# Side-chain replacements in a minibinder against phosphocarrier protein NPr

The target is NPr, a small phosphocarrier protein from Pseudomonadota. Its binding site is mostly helical and combines charged side chains, a neighbouring loop and a hydrophobic patch.

Target sequence: MTTAVLKIENIKGLHARASAKLVEVVERFDADATVRKDGETASGDSIMGLLMLAASIGTYIEVETRGPDAEPLLAAITALVADKFGEGD

Starting binder sequence: PTRAQLRAMLASIDRDIGDVQRDLEQMRRAGLGAPSNPITGYLMRILKLLQAAQREVERLLAQ

Predicted starting complex, target first:
């Protein structure tokens, strides 16, 4: 089990396109991700679930990964969030 | 999710689909529209994921 607490730093937060990018990252690995915010939980393969978290700029999400590729998946998600989901601001 | 939440999700999805489609058109105009181009391929994968989410939210709203 690998986990990280990540700060949302893009202006729009975890909106539809950011959620799709997260799902696309998860799909590249033999692993699963669970994303949590304020007691709510979403699967990293569900755009609707991720949108329901309503994670805005300045808030934190907890990401847990499991499976054979759990470590590289967590690293990739961490990099995506740190890159502000590719949304230069 | 409530119907208000579903409508908000759909609005977000529709706006972002439009943005990705605009980016794909820019790639096409620049001669970089082939799916084998890494940026174009990535944008197409993102678009497909957004369109799937759009269809699911639309189905839920139609109930």
């Amino acid at each position: 089990m690998t986990t990280a607490v990540l700060k949302i730093e893009n202006i729009k937060g975890l909106h539809a396109r950011a959620s799709a990018k997260l799902v696309e990252v998860v799909e590249r690995f033999d692993a699963d991700a669970t994303v949590r915010k304020d007691g709510e939980t979403a699967s990293g393969d569900s755009i609707m679930g991720l949108l329901m978290l309503a994670a805005s700029i300045g808030t934190y999400i907890e990401v847990e990964t499991r499976g054979p590729d759990a470590e590289p998946l967590l690293a990739a998600i961490t990099a995506l969030v740190a890159d502000k989901f590719g949304e230069g601001d | 999710p409530t119907r208000a939440q579903l409508r908000a999700m759909l609005a977000s999805i529709d706006r972002d689909i439009g943005d990705v489609q605009r980016d794909l058109e820019q790639m096409r105009r620049a001669g970089l529209g082939a799916p084998s181009n890494p940026i174009t391929g990535y944008l197409m994968r993102i678009l497909k994921l957004l369109q799937a989410a759009q269809r699911e939210v639309e189905r839920l709203l139609a109930q």

The 63-residue binder meets this site mainly through two helices. All structures here are computed models, and every outcome is predicted from them rather than measured. Each variant is made from and compared with the current lead, the best design up to that point.

## Helix 1 of the binder

The replacement p.Asp16Glu lengthens a helix 1 side chain that hydrogen-bonds to target His15 and to the backbone of Ala16 and Arg17, while resting against those last two residues. The variant ranks about level with the starting design and is not kept. Glu16 retains the His15 bond and forms salt bridges with target Lys12 and Arg17, and binder Asp23 also pairs with Arg17. These gains may be offset by the loss of the backbone bonds and of the contact between binder Ile13 and target Ala16.

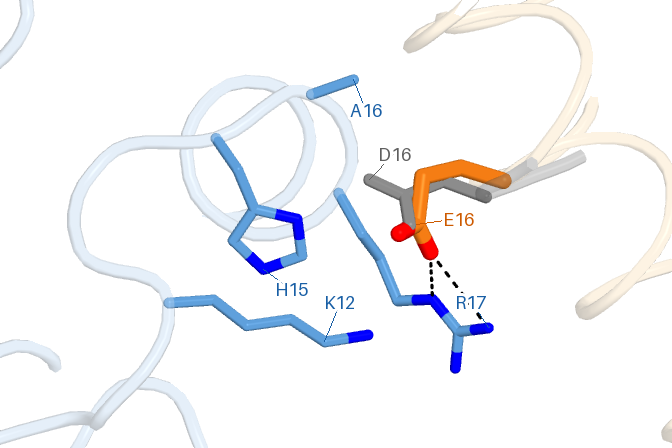
The p.Asp16Glu replacement, with the old side chain in gray, the new one in orange, and target Lys12, His15, Ala16 and Arg17 in blue. Only one of the repeated predictions is pictured each time, with dashes for its possible hydrogen bonds; the description keeps to bonds found in a majority of the models.

In p.Asp16Leu, the same hydrogen-bonding aspartate becomes a nonpolar residue of similar size. This variant is expected to be a much weaker binder and is discarded. It has no reliable modelled position on the target, plausibly because leucine supplies neither negative charge nor hydrogen-bond acceptors.

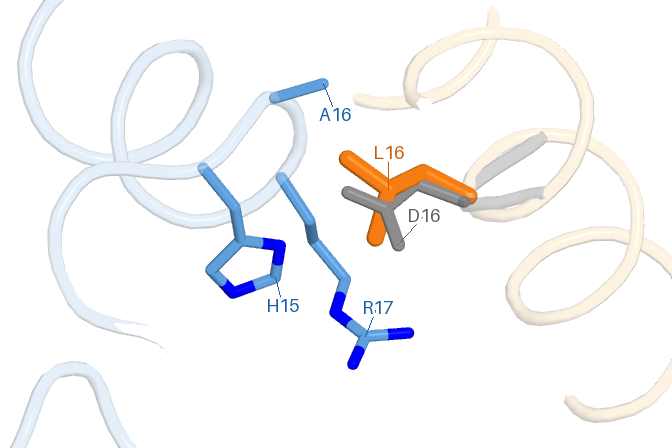
The p.Asp16Leu variant laid onto the earlier design's pose, beside target His15, Ala16 and Arg17.

Binder Leu6, early in helix 1, only grazes target Met48, and p.Leu6Trp gives it a large aromatic ring. The variant ranks far worse and is dropped. Trp6 lies against target Met48 and Met52, while binder Leu60 loses contact with Met48. The ring may crowd this area, but the contacts alone do not explain so large a decline.

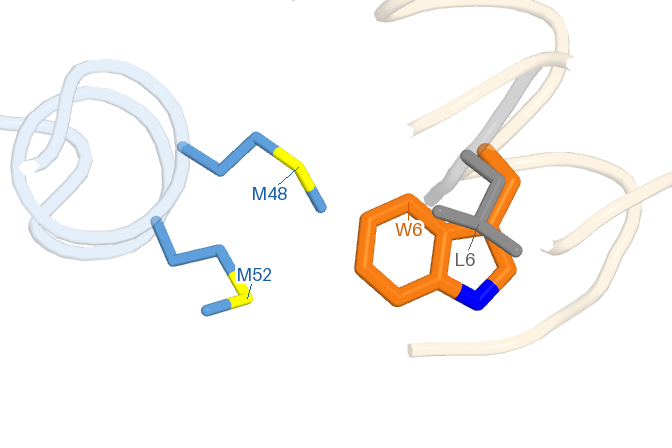
The p.Leu6Trp replacement next to target Met48 and Met52.

With p.Asp19Asn, a neutral amide replaces a helix 1 carboxylate that forms a salt bridge with target Arg17. A weaker binder is expected, so Asp19 stays. Asn19 hardly reaches Arg17, which suggests that negative charge is useful beside this basic part of the target.

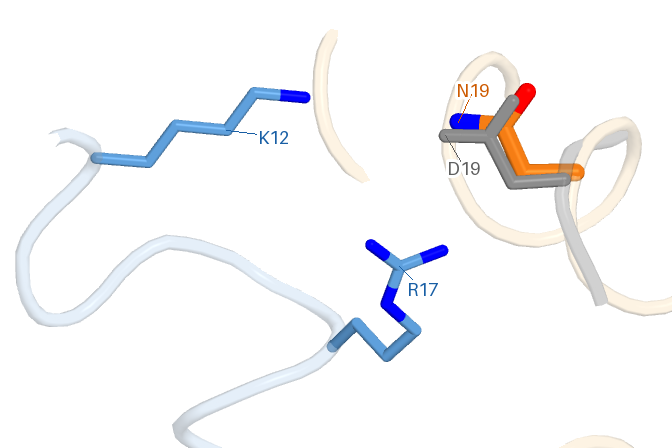
The p.Asp19Asn replacement with target Lys12 and Arg17.

The variant p.Asp16Gln puts an amide where the binder's aspartate bonds to target His15 and the Ala16 and Arg17 backbone. It ranks far worse and is set aside, with no dependable arrangement of the complex to inspect. Since the similarly shaped glutamate is tolerated, the position probably needs a negative charge rather than polarity alone.

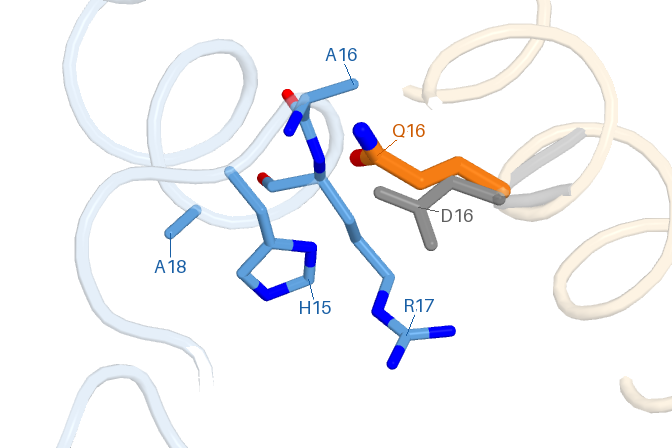
The p.Asp16Gln variant superimposed on the earlier design's pose, with target His15, Ala16, Arg17 and Ala18.

## The helical faces and the N-terminus

In helix 2, binder Ala53 sits against target Ile47, and p.Ala53Met extends its side chain considerably. The result is expected to be a far weaker binder and is not retained. Its placement on the target is uncertain; a likely reason is that the close approach to Ile47 leaves no room for methionine.

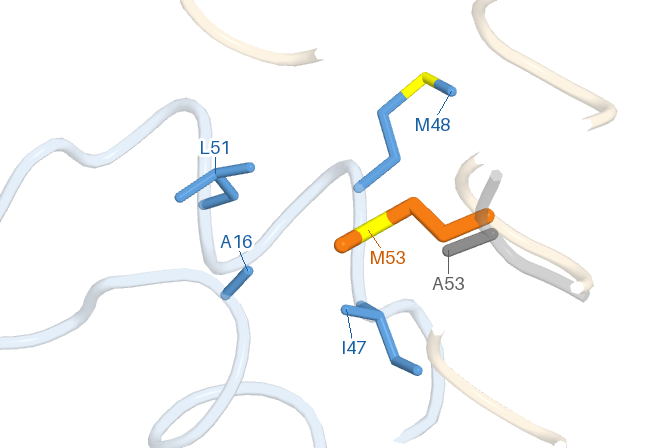
The p.Ala53Met replacement among target Ala16, Ile47, Met48 and Leu51.

At the binder's N-terminal loop, p.Pro1Tyr replaces a proline that touches target Met52. The variant ranks better and becomes the current lead. Tyr1 contacts both Met48 and Met52 of the target, although binder Leu60 no longer reaches Met48. Aromatic rings pack well against methionine, and broader coverage of this pair may account for the gain.

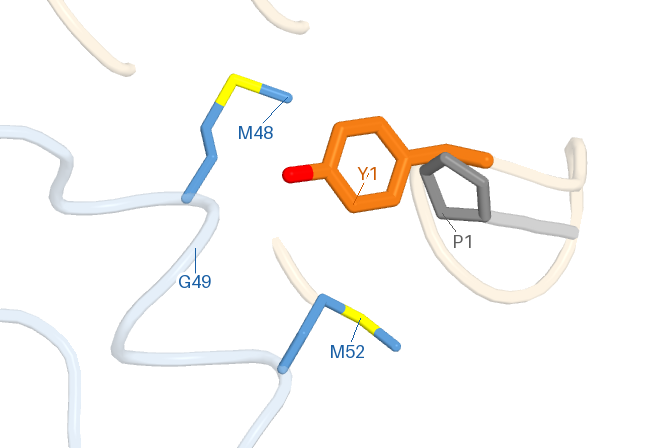
The p.Pro1Tyr replacement beside target Met48, Gly49 and Met52.

Binder Arg15 in helix 1 has no consistent contact with the target, and p.Arg15Glu reverses its charge. The ranking is essentially unchanged, so Arg15 remains. Glu15 only brushes target Lys12, and binder Asp16 gains a salt bridge to that lysine. Position 15 seems too peripheral for its charge to matter much.

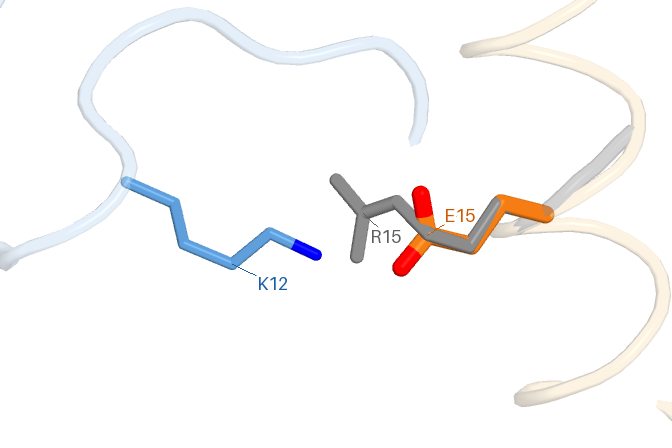
The p.Arg15Glu replacement near target Lys12.

The replacement p.Ile46Phe enlarges a helix 2 residue that nestles against target Ala20, Lys21 and Glu24. This variant ranks far below the current lead and is rejected. No trustworthy binding geometry emerges, possibly because the rigid ring cannot fit between the closely packed binder and target helices.

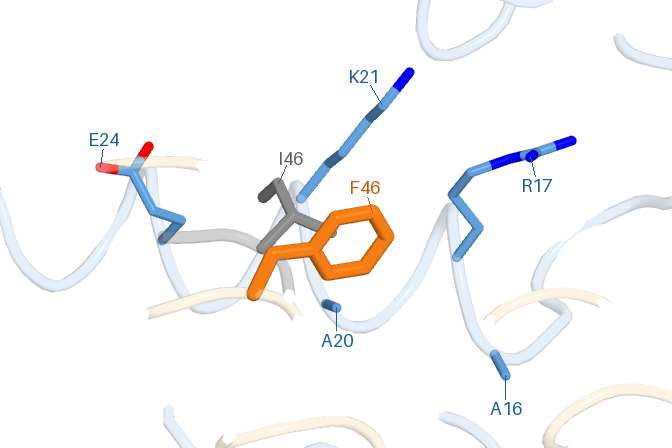
The p.Ile46Phe replacement with target Ala16, Arg17, Ala20, Lys21 and Glu24.

In p.Tyr1Ile, a branched aliphatic side chain replaces the terminal ring that covers target Met48 and Met52. The variant is expected to be a much weaker binder, and Tyr1 stays. Ile1 reaches only Met52, binder Gln5 loses its contact with that residue, and binder Leu60 returns to Met48. Hydrophobicity alone appears insufficient, and isoleucine's branched shape may sit less well here than either tyrosine or proline.

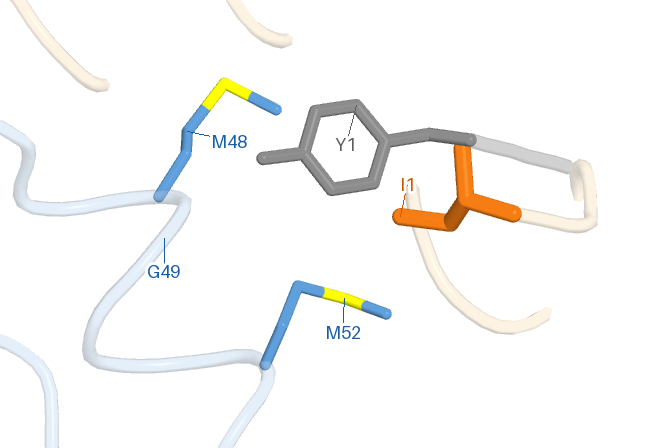
The p.Tyr1Ile replacement beside target Met48, Gly49 and Met52.

## Helix 2 near target Arg17 and Glu24

Binder Leu43 in helix 2 makes no lasting target contact, and p.Leu43Asn makes it polar. This variant is expected to be a stronger binder and becomes the current lead, carrying both Tyr1 and Asn43. Asn43 hydrogen-bonds to target Arg17, and binder Asp23 gains a salt bridge with the same arginine. The benefit probably comes from holding Arg17 with polar partners on both helices.

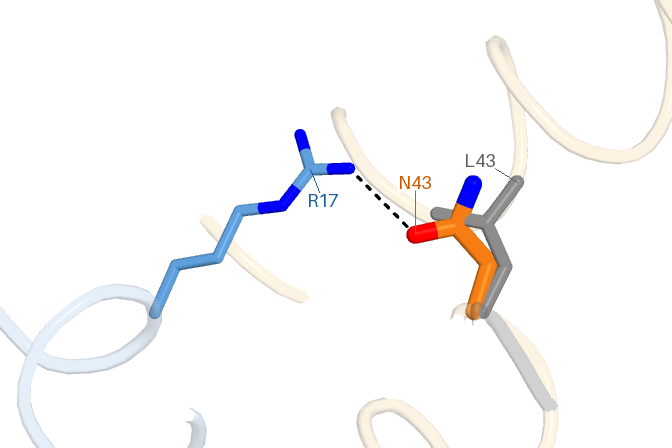
The p.Leu43Asn replacement with target Arg17.

Nearby, p.Arg45Asn shortens and neutralises a binder residue that forms a salt bridge with target Glu24. The variant ranks about the same and is not adopted. Asn45 makes only marginal contact with Glu24, suggesting that this salt bridge contributes little, as is common for ion pairs exposed to water.

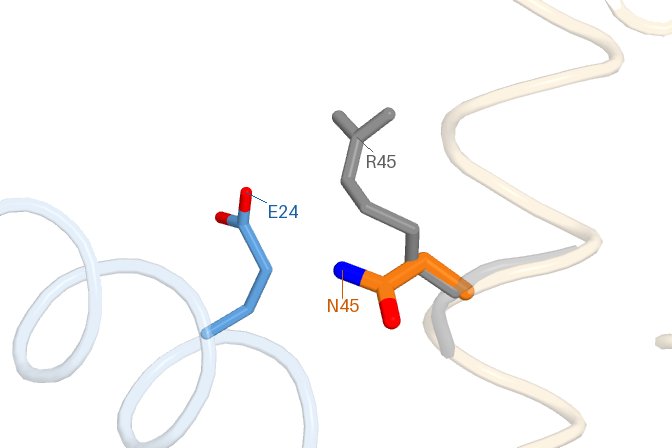
The p.Arg45Asn replacement opposite target Glu24.

## The hydrophobic patch and the edges of the site

The replacement p.Tyr1Pro restores the original terminal residue in place of the ring lying on target Met48 and Met52. No clear change in binding is expected, and the current lead keeps Tyr1. Pro1 only skims the two methionines, while binder Leu60 regains Met48. Tyrosine's earlier advantage is thus not evident with Asn43 present, and the contacts do not show why.

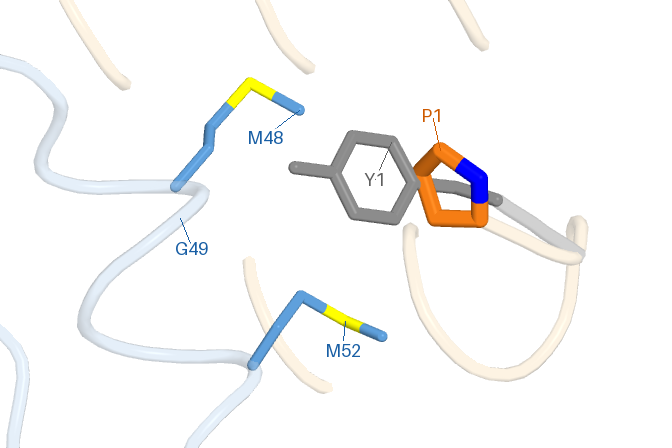
The p.Tyr1Pro replacement beside target Met48, Gly49 and Met52.

Binder Ser12 in helix 1 hydrogen-bonds to the backbone of target Ala16, and p.Ser12Glu makes it longer and acidic. The variant ranks on a par with the current lead, which stands. Glu12 instead rests against target His15 and Leu51, perhaps compensating for the lost bond.

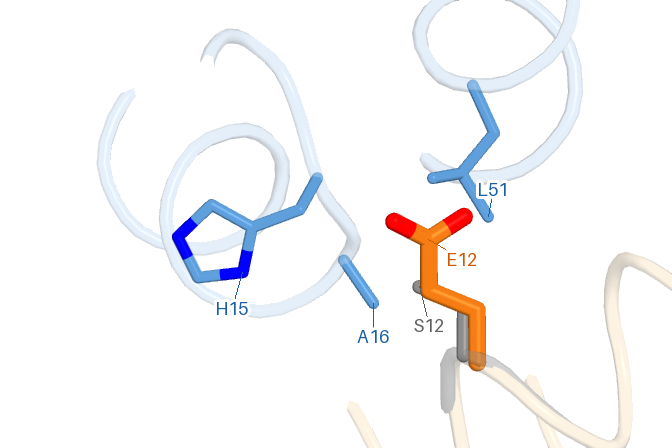
The p.Ser12Glu replacement with target His15, Ala16 and Leu51.

One position along, p.Ile13Tyr places a ring where the binder's isoleucine meets target Ala16 and Leu51. It ranks far worse and is discarded. Tyr13 keeps both contacts and adds target Ile47, while binder Ser12 gains contact with Leu51. The added contacts do not explain the decline, which may reflect crowding or a hydroxyl group in nonpolar surroundings.

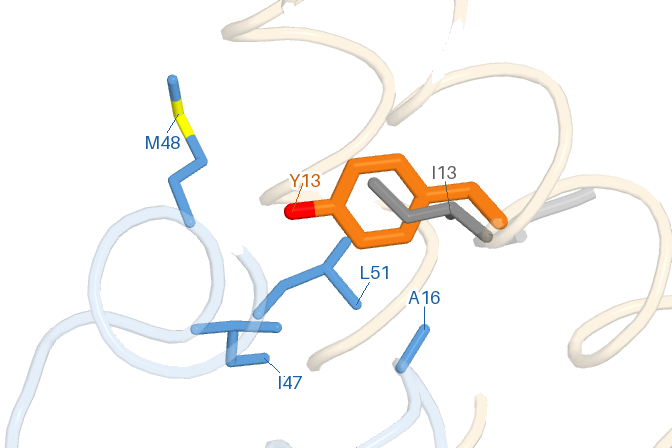
The p.Ile13Tyr replacement among target Ala16, Ile47, Met48 and Leu51.

With p.Arg45Lys, the helix 2 arginine paired with target Glu24 becomes another basic residue. Predicted binding is about equal, so Arg45 is retained. Lys45 lies against Glu24 and preserves the salt bridge. Because asparagine also ranks similarly, the position appears tolerant of changes in both length and charge.

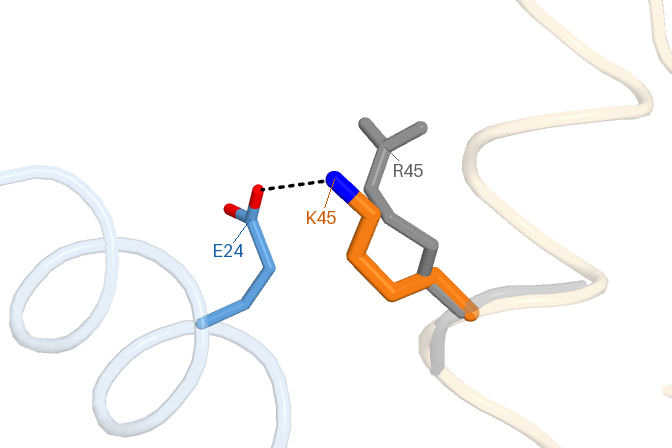
The p.Arg45Lys replacement opposite target Glu24.

In p.Ser12Leu, a nonpolar side chain replaces the helix 1 serine bonded to the target's Ala16 backbone. The ranking hardly moves, and the replacement is not carried forward. Leu12 makes only glancing contact with target Ala16 and Leu51, while binder Met9 loses Leu51 and binder Ile13 loses Ala16. As with glutamate, the serine's hydrogen bond seems dispensable.

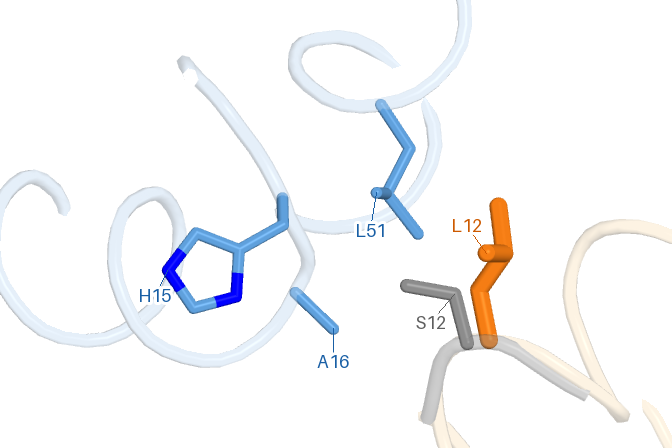
The p.Ser12Leu replacement with target His15, Ala16 and Leu51.

## The whole interface

The best design overall carries p.Pro1Tyr and p.Leu43Asn. It ranks far better than the starting design, and its interface is predicted with confidence.

Final binder sequence: YTRAQLRAMLASIDRDIGDVQRDLEQMRRAGLGAPSNPITGYNMRILKLLQAAQREVERLLAQ

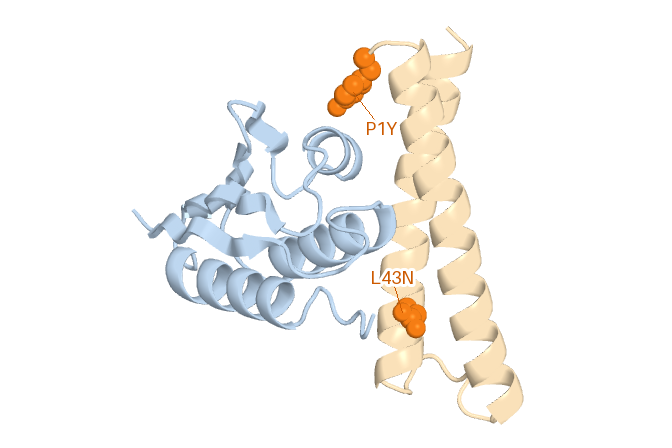
The final complex, with the target in pale blue, the binder in pale orange, and the side chains changed by p.Pro1Tyr and p.Leu43Asn as orange spheres.

The predictions favor acidic and hydrogen-bonding groups around target Lys12, His15 and Arg17. Binder position 16 needs a carboxylate, with aspartate and glutamate ranking alike. Position 19 prefers aspartate, which pairs with Lys12 in the final model, to its neutral amide. Binder Asn43 and Asp23 supply further partners for Arg17.

On the nonpolar surface, the predictions favor compact side chains: binder Ile13 against target Ala16 and Leu51, Ile46 against Ala20, and Ala53 against Ile47. Binder Met9, Leu49, Leu50 and Val57 add to this packing, although no variant tests them. Over target Met48 and Met52, position 1 is best served by tyrosine, with proline comparable once Asn43 is present. Binder positions 12, 15 and 45 accept the replacements tried without clear gain or loss.

The changes predicted to be worth avoiding are loss of negative charge at binder positions 16 and 19, isoleucine at position 1, and bulkier side chains at positions 6, 13, 46 and 53, even where the larger residue touches more of the target.